The target is a soluble inorganic pyrophosphatase from vascular plants (Tracheophyta).

Target sequence: MSSLTDAPAKSSGSSHPHPPLNERILSSLSRRSVAAHPWHDLEIGPGAPTIFNCVVEIGKGSKVKYELDKKTGLIKVDRVLYSSVVYPHNYGFIPRTLCEDNDPMDVLVIMQEPILPGCFLRAKAIGLMPMIDQGERDDKIIAVCADDPEYRHYTDIKELPPHRLAEIRRFFEDYKKNENKEVAVEDFLPATEAYKAIQYSMDLYATYIVESLRR

Starting minibinder sequence: GVTEEELQRMLEIIRIHFGNDEDFKRNHQYLRSVAKVLLKLLEDDPEKKERLLEVLGEAAGYSEYRKEFVEGMKEIMSPEDFERFVEFVEKYAQ

Folding the sequences together gives this model.
């Protein structure tokens, strides 16, 4: 008692150190990653490019723009949107894909319920939304949740009511307007164009991986 | 060109990640994309390409999903490479 300081007392007699690192921990320390990286470690799924896993970054109804932190694999807050609009549907990315802007392929997932950031779900592509964001191509996959009974039967974007498409277009055209940034949304394209875009982004990702292994 | 060390690393990764039926089932679409890149890199190196074709055939040959993978590979291989790949698939199939 009288010899104690702010530091914890040490045990007397035989040593009782903290348990040593176990074999699981020791083998993982020889590896690069401590935590799973959802972009690289989640498989895209056997049904790609038609049905695929995606990681939700931003839940339906959110005013907060979350995004993948490419270095850590965590979902981080980018900003709170300046405007009065919210994301109209769940939004995220397709694992093991790469686009020309060095980001994974983005997807907007139409379904009944909001999904928490960091969760993944099975999506079915129904269309492509070509988009120019500040002069750069930034196309989005339009999908439905494959496991949502309300939406899983859709196969193509033309099956959606026109007002739903107008809502999506307006959100992306407007959500940066109060930040003095311009976004142009082109005509929506059918599911077959979405499949091609996803397949292309899978091939770009494969190139990225192969080049990384040559080091 | 692709060095011997690089090829060995790539082939070992294919065996580890695609060498059992469950992993192949979950990932064969991705393996197809990787194979496409590697076949292009090895197009002028027939010895190294032969080794890649064998590893791809081995991975597919053990799998219940080999038909889908083989069909997809037909779309990305020359007829000559595809014929050789199929020979390897048949060699490893049960």

All structures and outcomes described here are computed predictions, not experimental measurements.

The first variant carries I13V, in binder helix 1, where the isoleucine rests against target L213. The thing to know about I13V is that it is predicted to leave the interaction essentially unchanged. Valine still reaches L213, so the missing methyl group appears dispensable. The starting design remains the current lead.

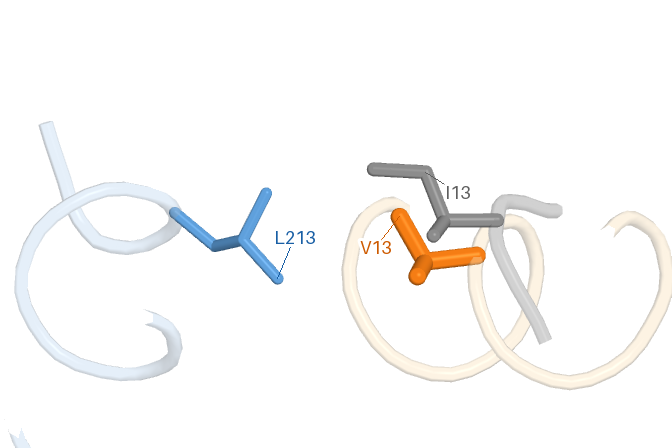
I13V beside target L213, with the old side chain in gray, the new one in orange and the target residue in blue. Here and below, any dashes link polar atoms that lie close in one sampled model; only those that persist from model to model count as bonds in the text.

R26Y/Q29Y alters helix 2, where R26 forms a salt bridge with target E43 and Q29 lies against target P46. The predicted outcome is a loss of binding. The variant cannot be placed reliably on the target, so its contacts are unknown. Removal of the charge pair is a plausible cause, although either tyrosine could contribute.

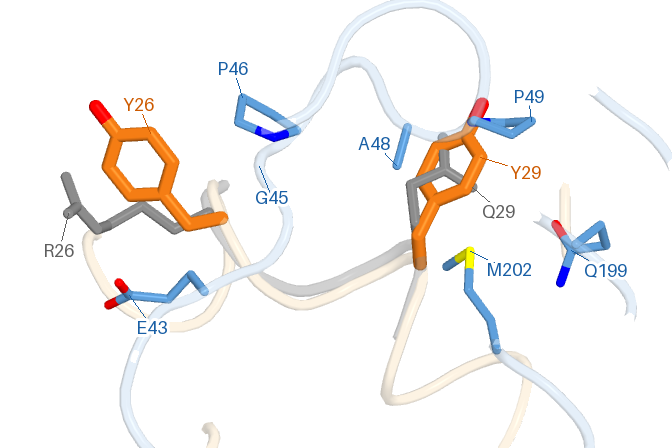
R26Y/Q29Y with target E43, G45, P46, A48, P49, Q199 and M202.

R26K/H28Y replaces the same arginine and a histidine that grazes target P46. Bearing these mutations, the binder is expected to bind about as strongly as the current lead, which is retained. K26 sits against target E43 without the salt bridge, and Y28 stays marginal to P46. A positive side chain near the glutamate may be sufficient.

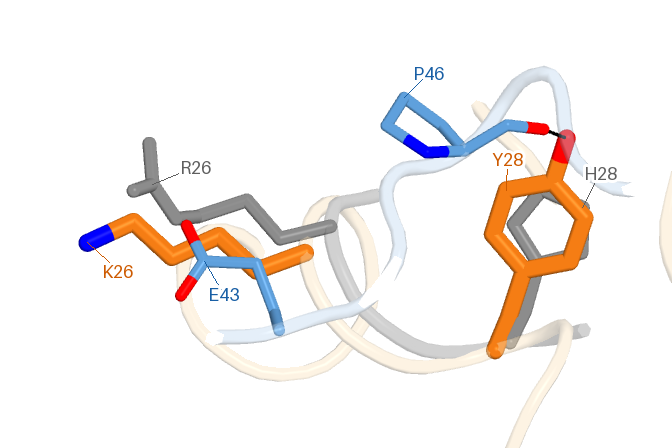
R26K/H28Y with target E43 and P46.

Q29E/K36Y changes the glutamine on target P46 and a helix 2 lysine that forms a salt bridge with target D203. Should the binder carry both, its predicted affinity falls sharply. No dependable bound arrangement emerges. The pair removes a positive charge and adds a negative one, which probably suits a site containing target E43 and D203 poorly.

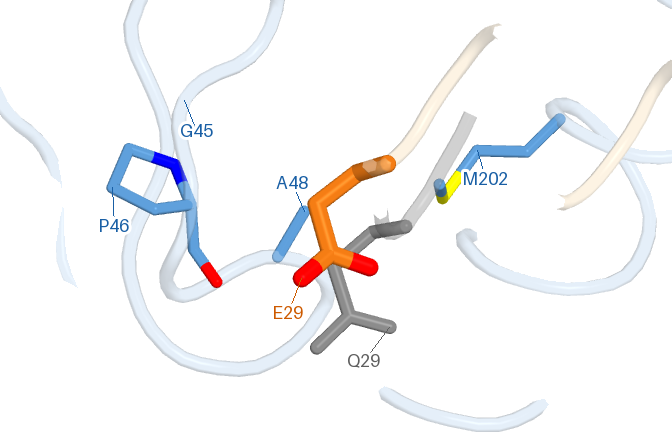
Q29E with target G45, P46, A48 and M202.

K36E alone reverses the charge of the lysine paired with target D203. The mutation weakens the modelled interaction. The binder's placement is uncertain, but a glutamate cannot keep the salt bridge and would likely repel the aspartate.

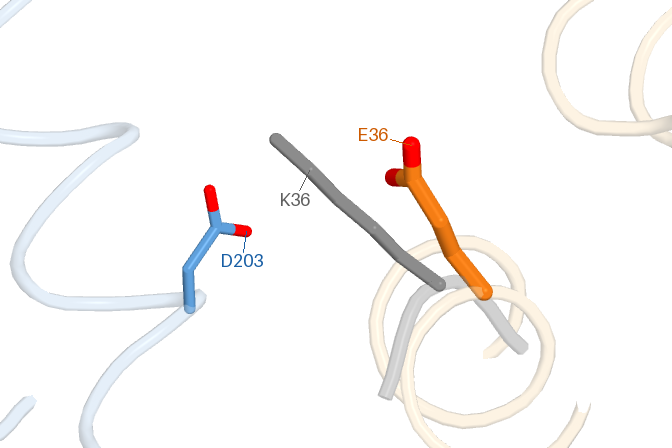
K36E with target D203.

D23Y replaces a helix 2 aspartate that has no consistent contact with the target. The outcome is a predicted gain in binding, and this variant becomes the current lead. Y23 only brushes target E43 and R96, while binder N27 now lies against E43 and hydrogen bonds to it. The benefit may be indirect, with the removal of a negative charge near E43 letting this part of the helix settle against the target.

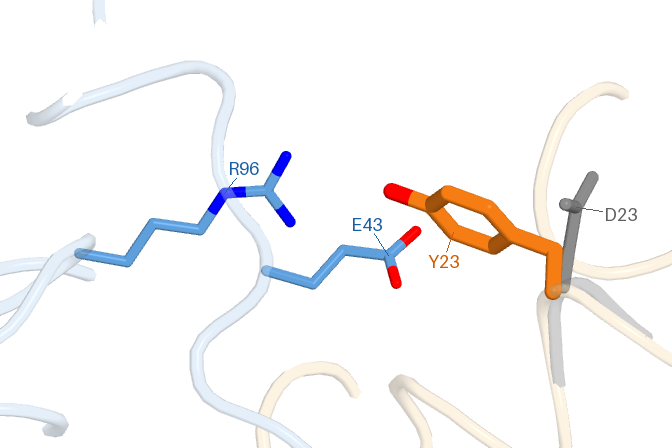
D23Y with target E43 and R96.

S33T/V34I alters neighbors in helix 2. S33 hydrogen bonds to target Q199 and D203, and V34 lightly contacts target A206 and V210. Bearing these mutations, the binder is predicted to bind less strongly than the current lead. I34 fits against target A206, I209 and V210, but T33 trades both hydrogen bonds for contact with target M202, and binder N27 lets go of target E43. The polar losses seem to outweigh the added packing.

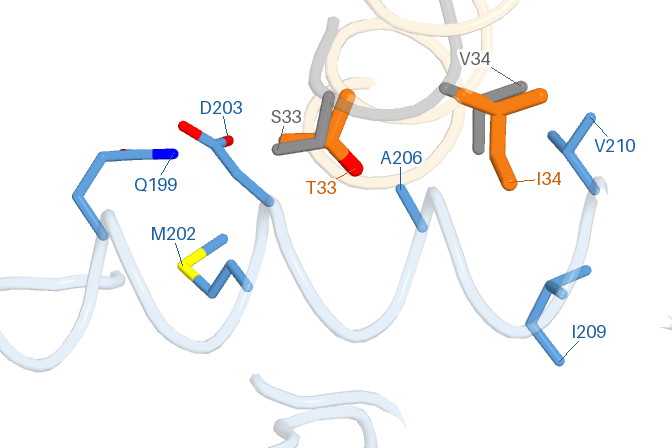
S33T/V34I with target Q199, M202, D203, A206, I209 and V210.

In Q29M/L41F, the original glutamine contacts target P46 and hydrogen bonds to its backbone, while the leucine, farther along helix 2, skims target V210, E211 and R214. Should the binder carry this pair, its computed affinity holds steady, and the current lead stands. M29 loses the hydrogen bond but touches P46 and target M202. F41 meets its three neighbors more fully, and binder M10 gains contact with V210. The extra nonpolar contact may merely offset the lost bond.

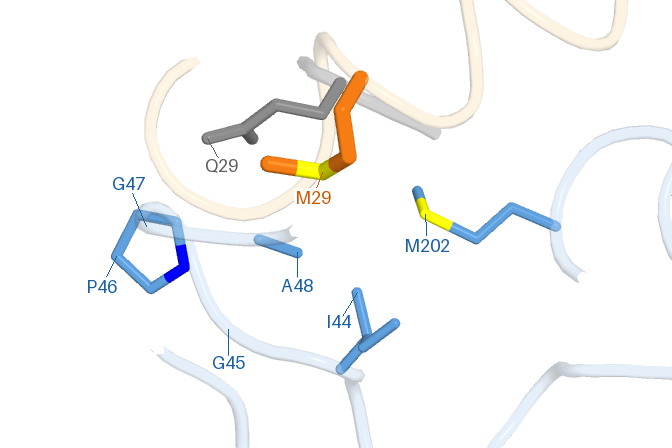
Q29M with target I44, G45, P46, G47, A48 and M202.

V2R/R26P changes a valine in the binder's N-terminal loop, just within reach of target R214, and the arginine paired with target E43. The thing to know about this pair is that it greatly weakens the predicted interaction. The complex is too uncertain to assign contacts. Proline removes the charge and probably distorts helix 2, since it lacks the backbone NH used in helical hydrogen bonding. R2 might also repel R214.

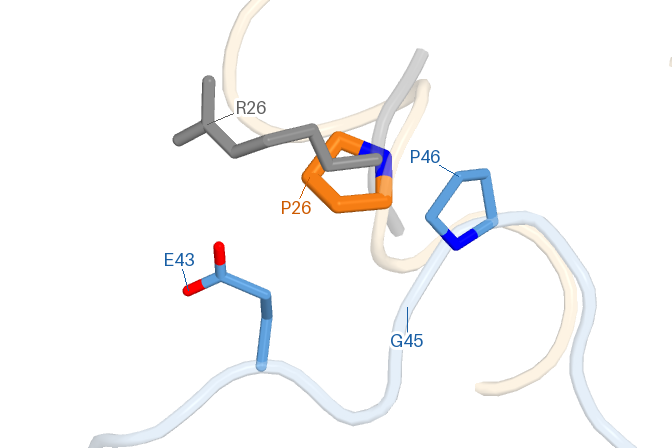
R26P with target E43, G45 and P46.

R9K/I13F changes two helix 1 residues that meet target L213, R9 through a hydrogen bond to its backbone and I13 through packing. The outcome is a large predicted gain in binding, and both mutations join D23Y in the current lead. K9 bonds to the backbone of target R215 instead, and F13 spans target I209 and L213.

Elsewhere, binder Y23 gains a hydrogen bond to target R96, and binder Q29 and V34 pack against target A48 and A206, respectively. Binder M10 leaves L213, and binder N27 loses its bond to target E43. The aromatic ring plausibly covers the nonpolar face of the target helix better, but its effect cannot be separated from that of K9.

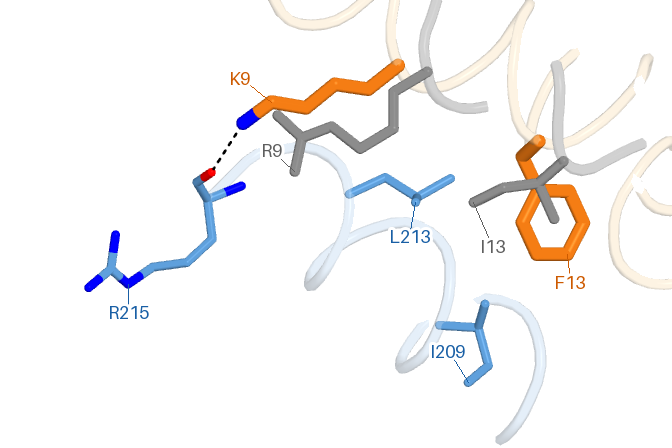
R9K/I13F with target I209, L213 and R215.

V34I/L38M modifies the nonpolar face of helix 2, where V34 contacts target A206 and L38 contacts target V210. Bearing these mutations, the binder is expected to bind more strongly, and both are carried into the current lead. I34 covers target A206, I209 and V210, and M38 stays on V210. Binder N27 regains its bond to target E43, while binder L41 loses contact with target R214. Fuller packing is a likely reason, though neither mutation is tested alone. The result also suggests that S33T was the liability in S33T/V34I.

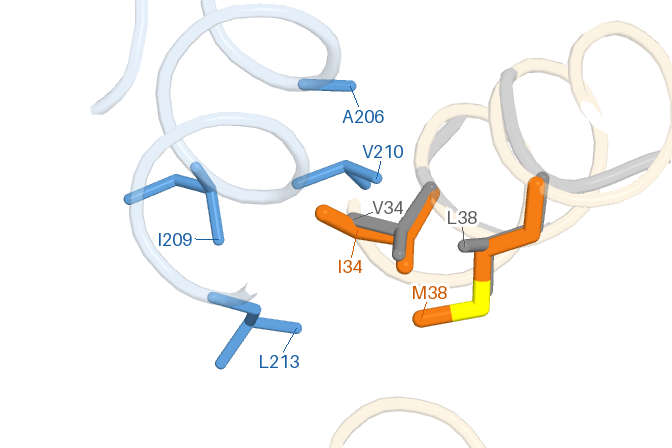
V34I/L38M with target A206, I209, V210 and L213.

E6L/M38W replaces a helix 1 glutamate that forms a salt bridge with target R214, along with the methionine on target V210. Should the binder carry both, its predicted affinity falls. L6 lies against target V210, L213 and R214, while W38 contacts target I209 and V210 and hydrogen bonds to the backbone of target A206. Binder F13 shifts from L213 to I209, K9 gains contact with L213, and binder M10 and S33 lose packing against target R214 and D203, respectively. The bulky indole may displace its neighbors, compounding the loss of the salt bridge.

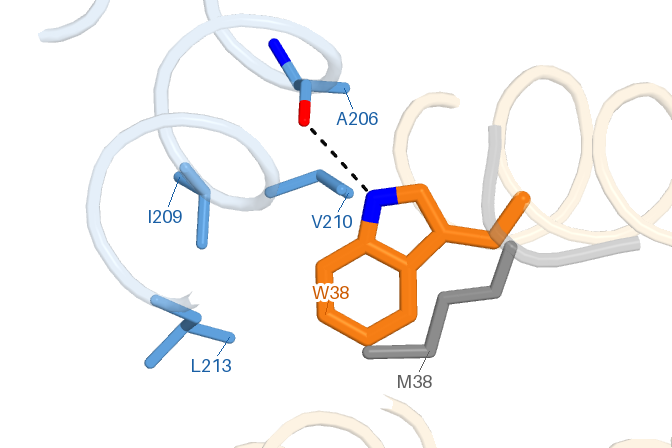
M38W with target A206, I209, V210 and L213.

E6L/V37S again replaces the glutamate paired with target R214, now with a helix 2 valine that sits among target A206, T207 and V210. This pair leaves the strength of the modelled interaction about the same and is not carried forward. L6 contacts target L213 and R214, and S37 hydrogen bonds to T207. Binder K9 moves from target R215 to L213, and binder M10 and F13 lose packing. The new contacts may compensate for those lost, and the contrast with E6L/M38W casts suspicion on the tryptophan.

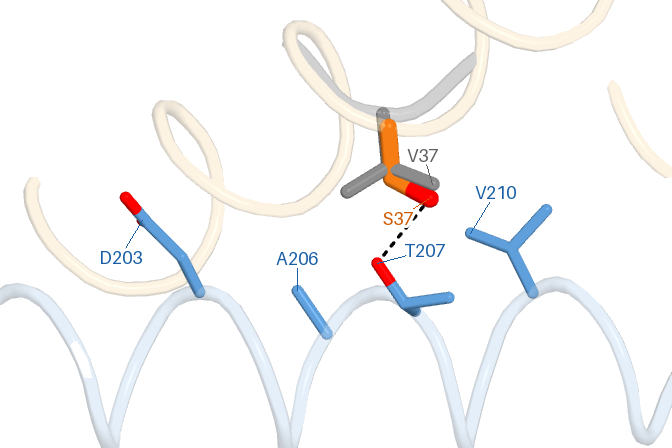
V37S with target D203, A206, T207 and V210.

Q29Y/K36N changes the glutamine against target P46 and A48 and the lysine paired with target D203. The predicted outcome is a large loss of binding. Y29 keeps both of the glutamine's partners, whereas N36 makes no lasting contact. The missing salt bridge is the likeliest cause, in line with K36E, although a cost from the tyrosine is not excluded.

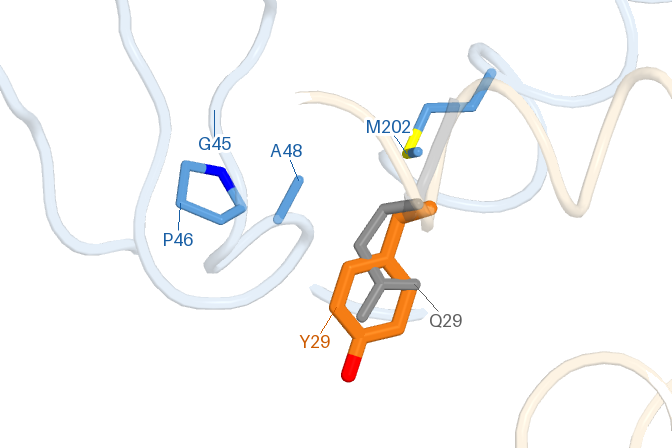
Q29Y with target G45, P46, A48 and M202.

E6W/F13D replaces the glutamate that pairs with target R214 and the phenylalanine resting on target L213. Bearing these mutations, the binder is predicted to bind far less strongly. W6 spreads over target V210, L213 and R214, but D13 disengages. Binder K9, M10 and Q29 also lose their respective contacts with target R215, R214 and A48. A carboxylate is costly to bury against nonpolar side chains, so F13D is the more likely cause, though E6W may add to it.

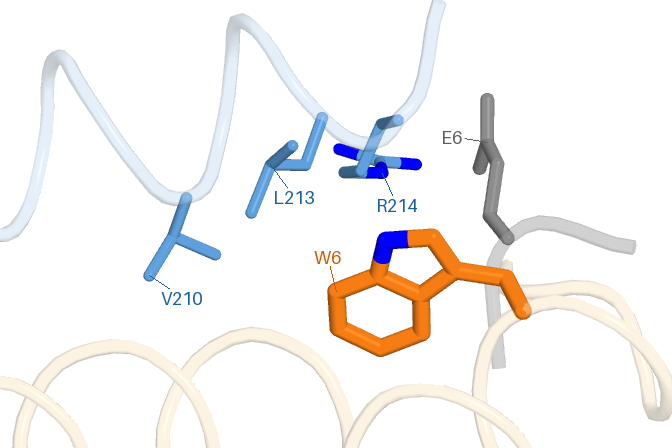
E6W with target V210, L213 and R214.

K36Q substitutes a neutral amide for the lysine that bridges to target D203. Should the binder carry K36Q, its computed affinity falls. Q36 makes only glancing contact with D203, and binder S33 no longer packs against that residue. Because glutamine introduces no charge repulsion, the result suggests that the positive charge itself matters.

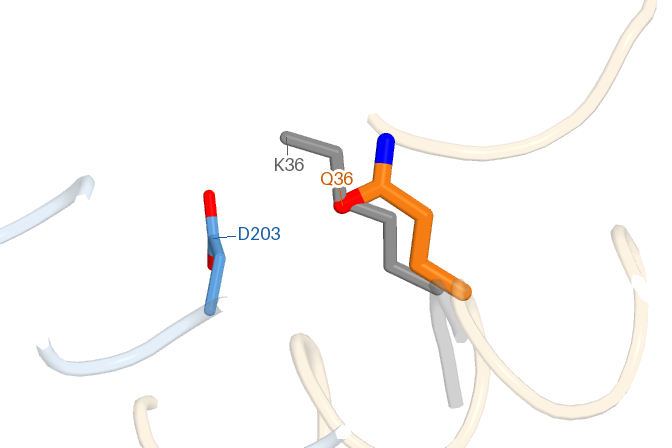
K36Q with target D203.

N27R replaces a helix 2 asparagine that hydrogen bonds to both E43 and R96 of the target. The thing to know about N27R is that it weakens the predicted interaction. R27 forms a salt bridge with E43 but brings its positive charge close to R96, and several packing contacts shift elsewhere. A small neutral amide can serve two oppositely charged neighbors, whereas arginine probably attracts one at the price of repelling the other.

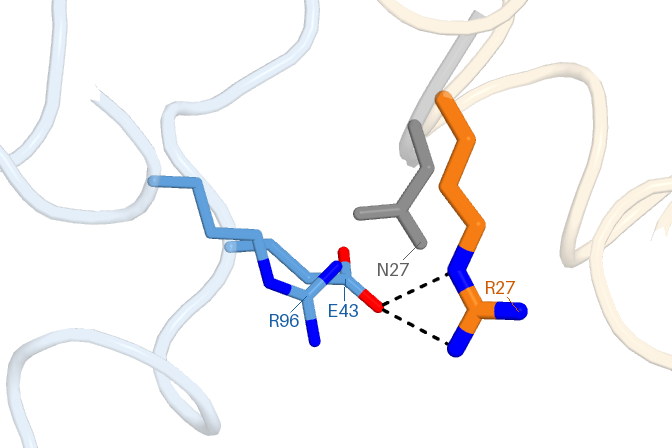
N27R with target E43 and R96.

V2W/V37F enlarges the loop valine at the edge of target R214 and the helix 2 valine against target A206, T207 and V210. The outcome is a loss of predicted binding. W2 reaches V210 and R214, while binder M10 loses contact with R214. F37 retains T207 and V210 but not A206. The ring may be too large for the space between the binder and target helices, or W2 may displace M10; the contacts do not settle which.

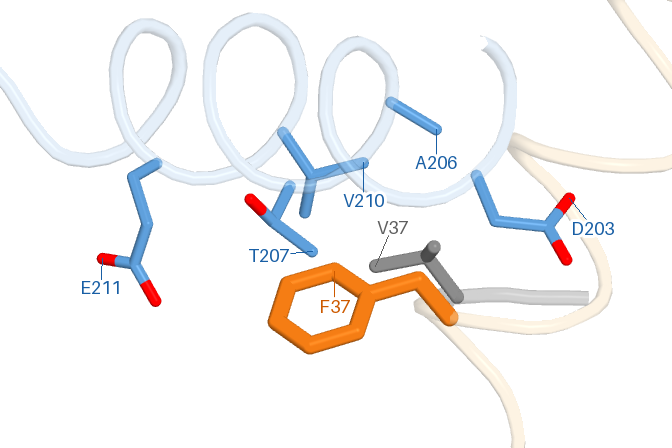
V37F with target D203, A206, T207, V210 and E211.

The best design overall carries R9K/I13F/D23Y/V34I/L38M. It is predicted to bind far better than the starting design, and its interface is modelled with confidence.

Final sequence: GVTEEELQKMLEFIRIHFGNDEYFKRNHQYLRSIAKVMLKLLEDDPEKKERLLEVLGEAAGYSEYRKEFVEGMKEIMSPEDFERFVEFVEKYAQ

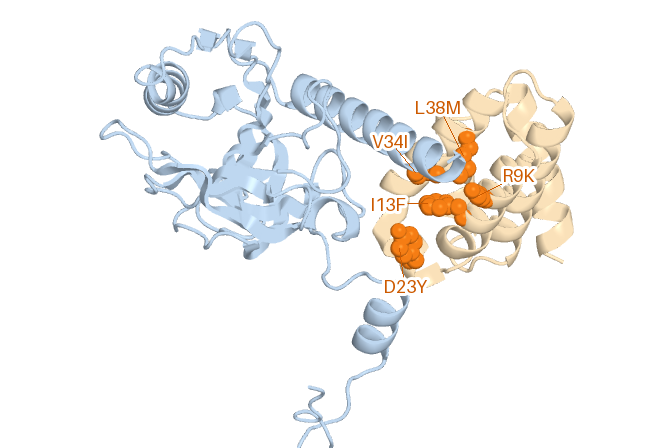
The final complex, with the target in pale blue, the binder in pale orange and side chains that differ from the start as orange spheres.

The predictions favor a binder that covers the nonpolar stripe of target A206, I209, V210 and L213 with well-fitted hydrophobic side chains. Binder F13, I34, V37 and M38 supply these, although serine at position 37 is tolerated alongside E6L. At the target's C-terminus, binder G1, E6 and M10 engage R214, and K9 bonds to the backbone of R215. The E6 salt bridge appears replaceable in at least one setting.

Around this core, the predictions favor positive charges at binder positions 36 and 26, facing target D203 and E43. They also favor small polar side chains where two partners must be satisfied, with binder S33 serving target Q199 and D203 and binder N27 serving target E43 and R96. Tyrosine is preferred to aspartate at binder position 23. The clearest things to avoid in the binder are a neutral or acidic residue at 36 and arginine at 27. Paired mutations argue more tentatively against aspartate at 13, proline or tyrosine at 26, threonine at 33 and large aromatic rings at 37 or 38.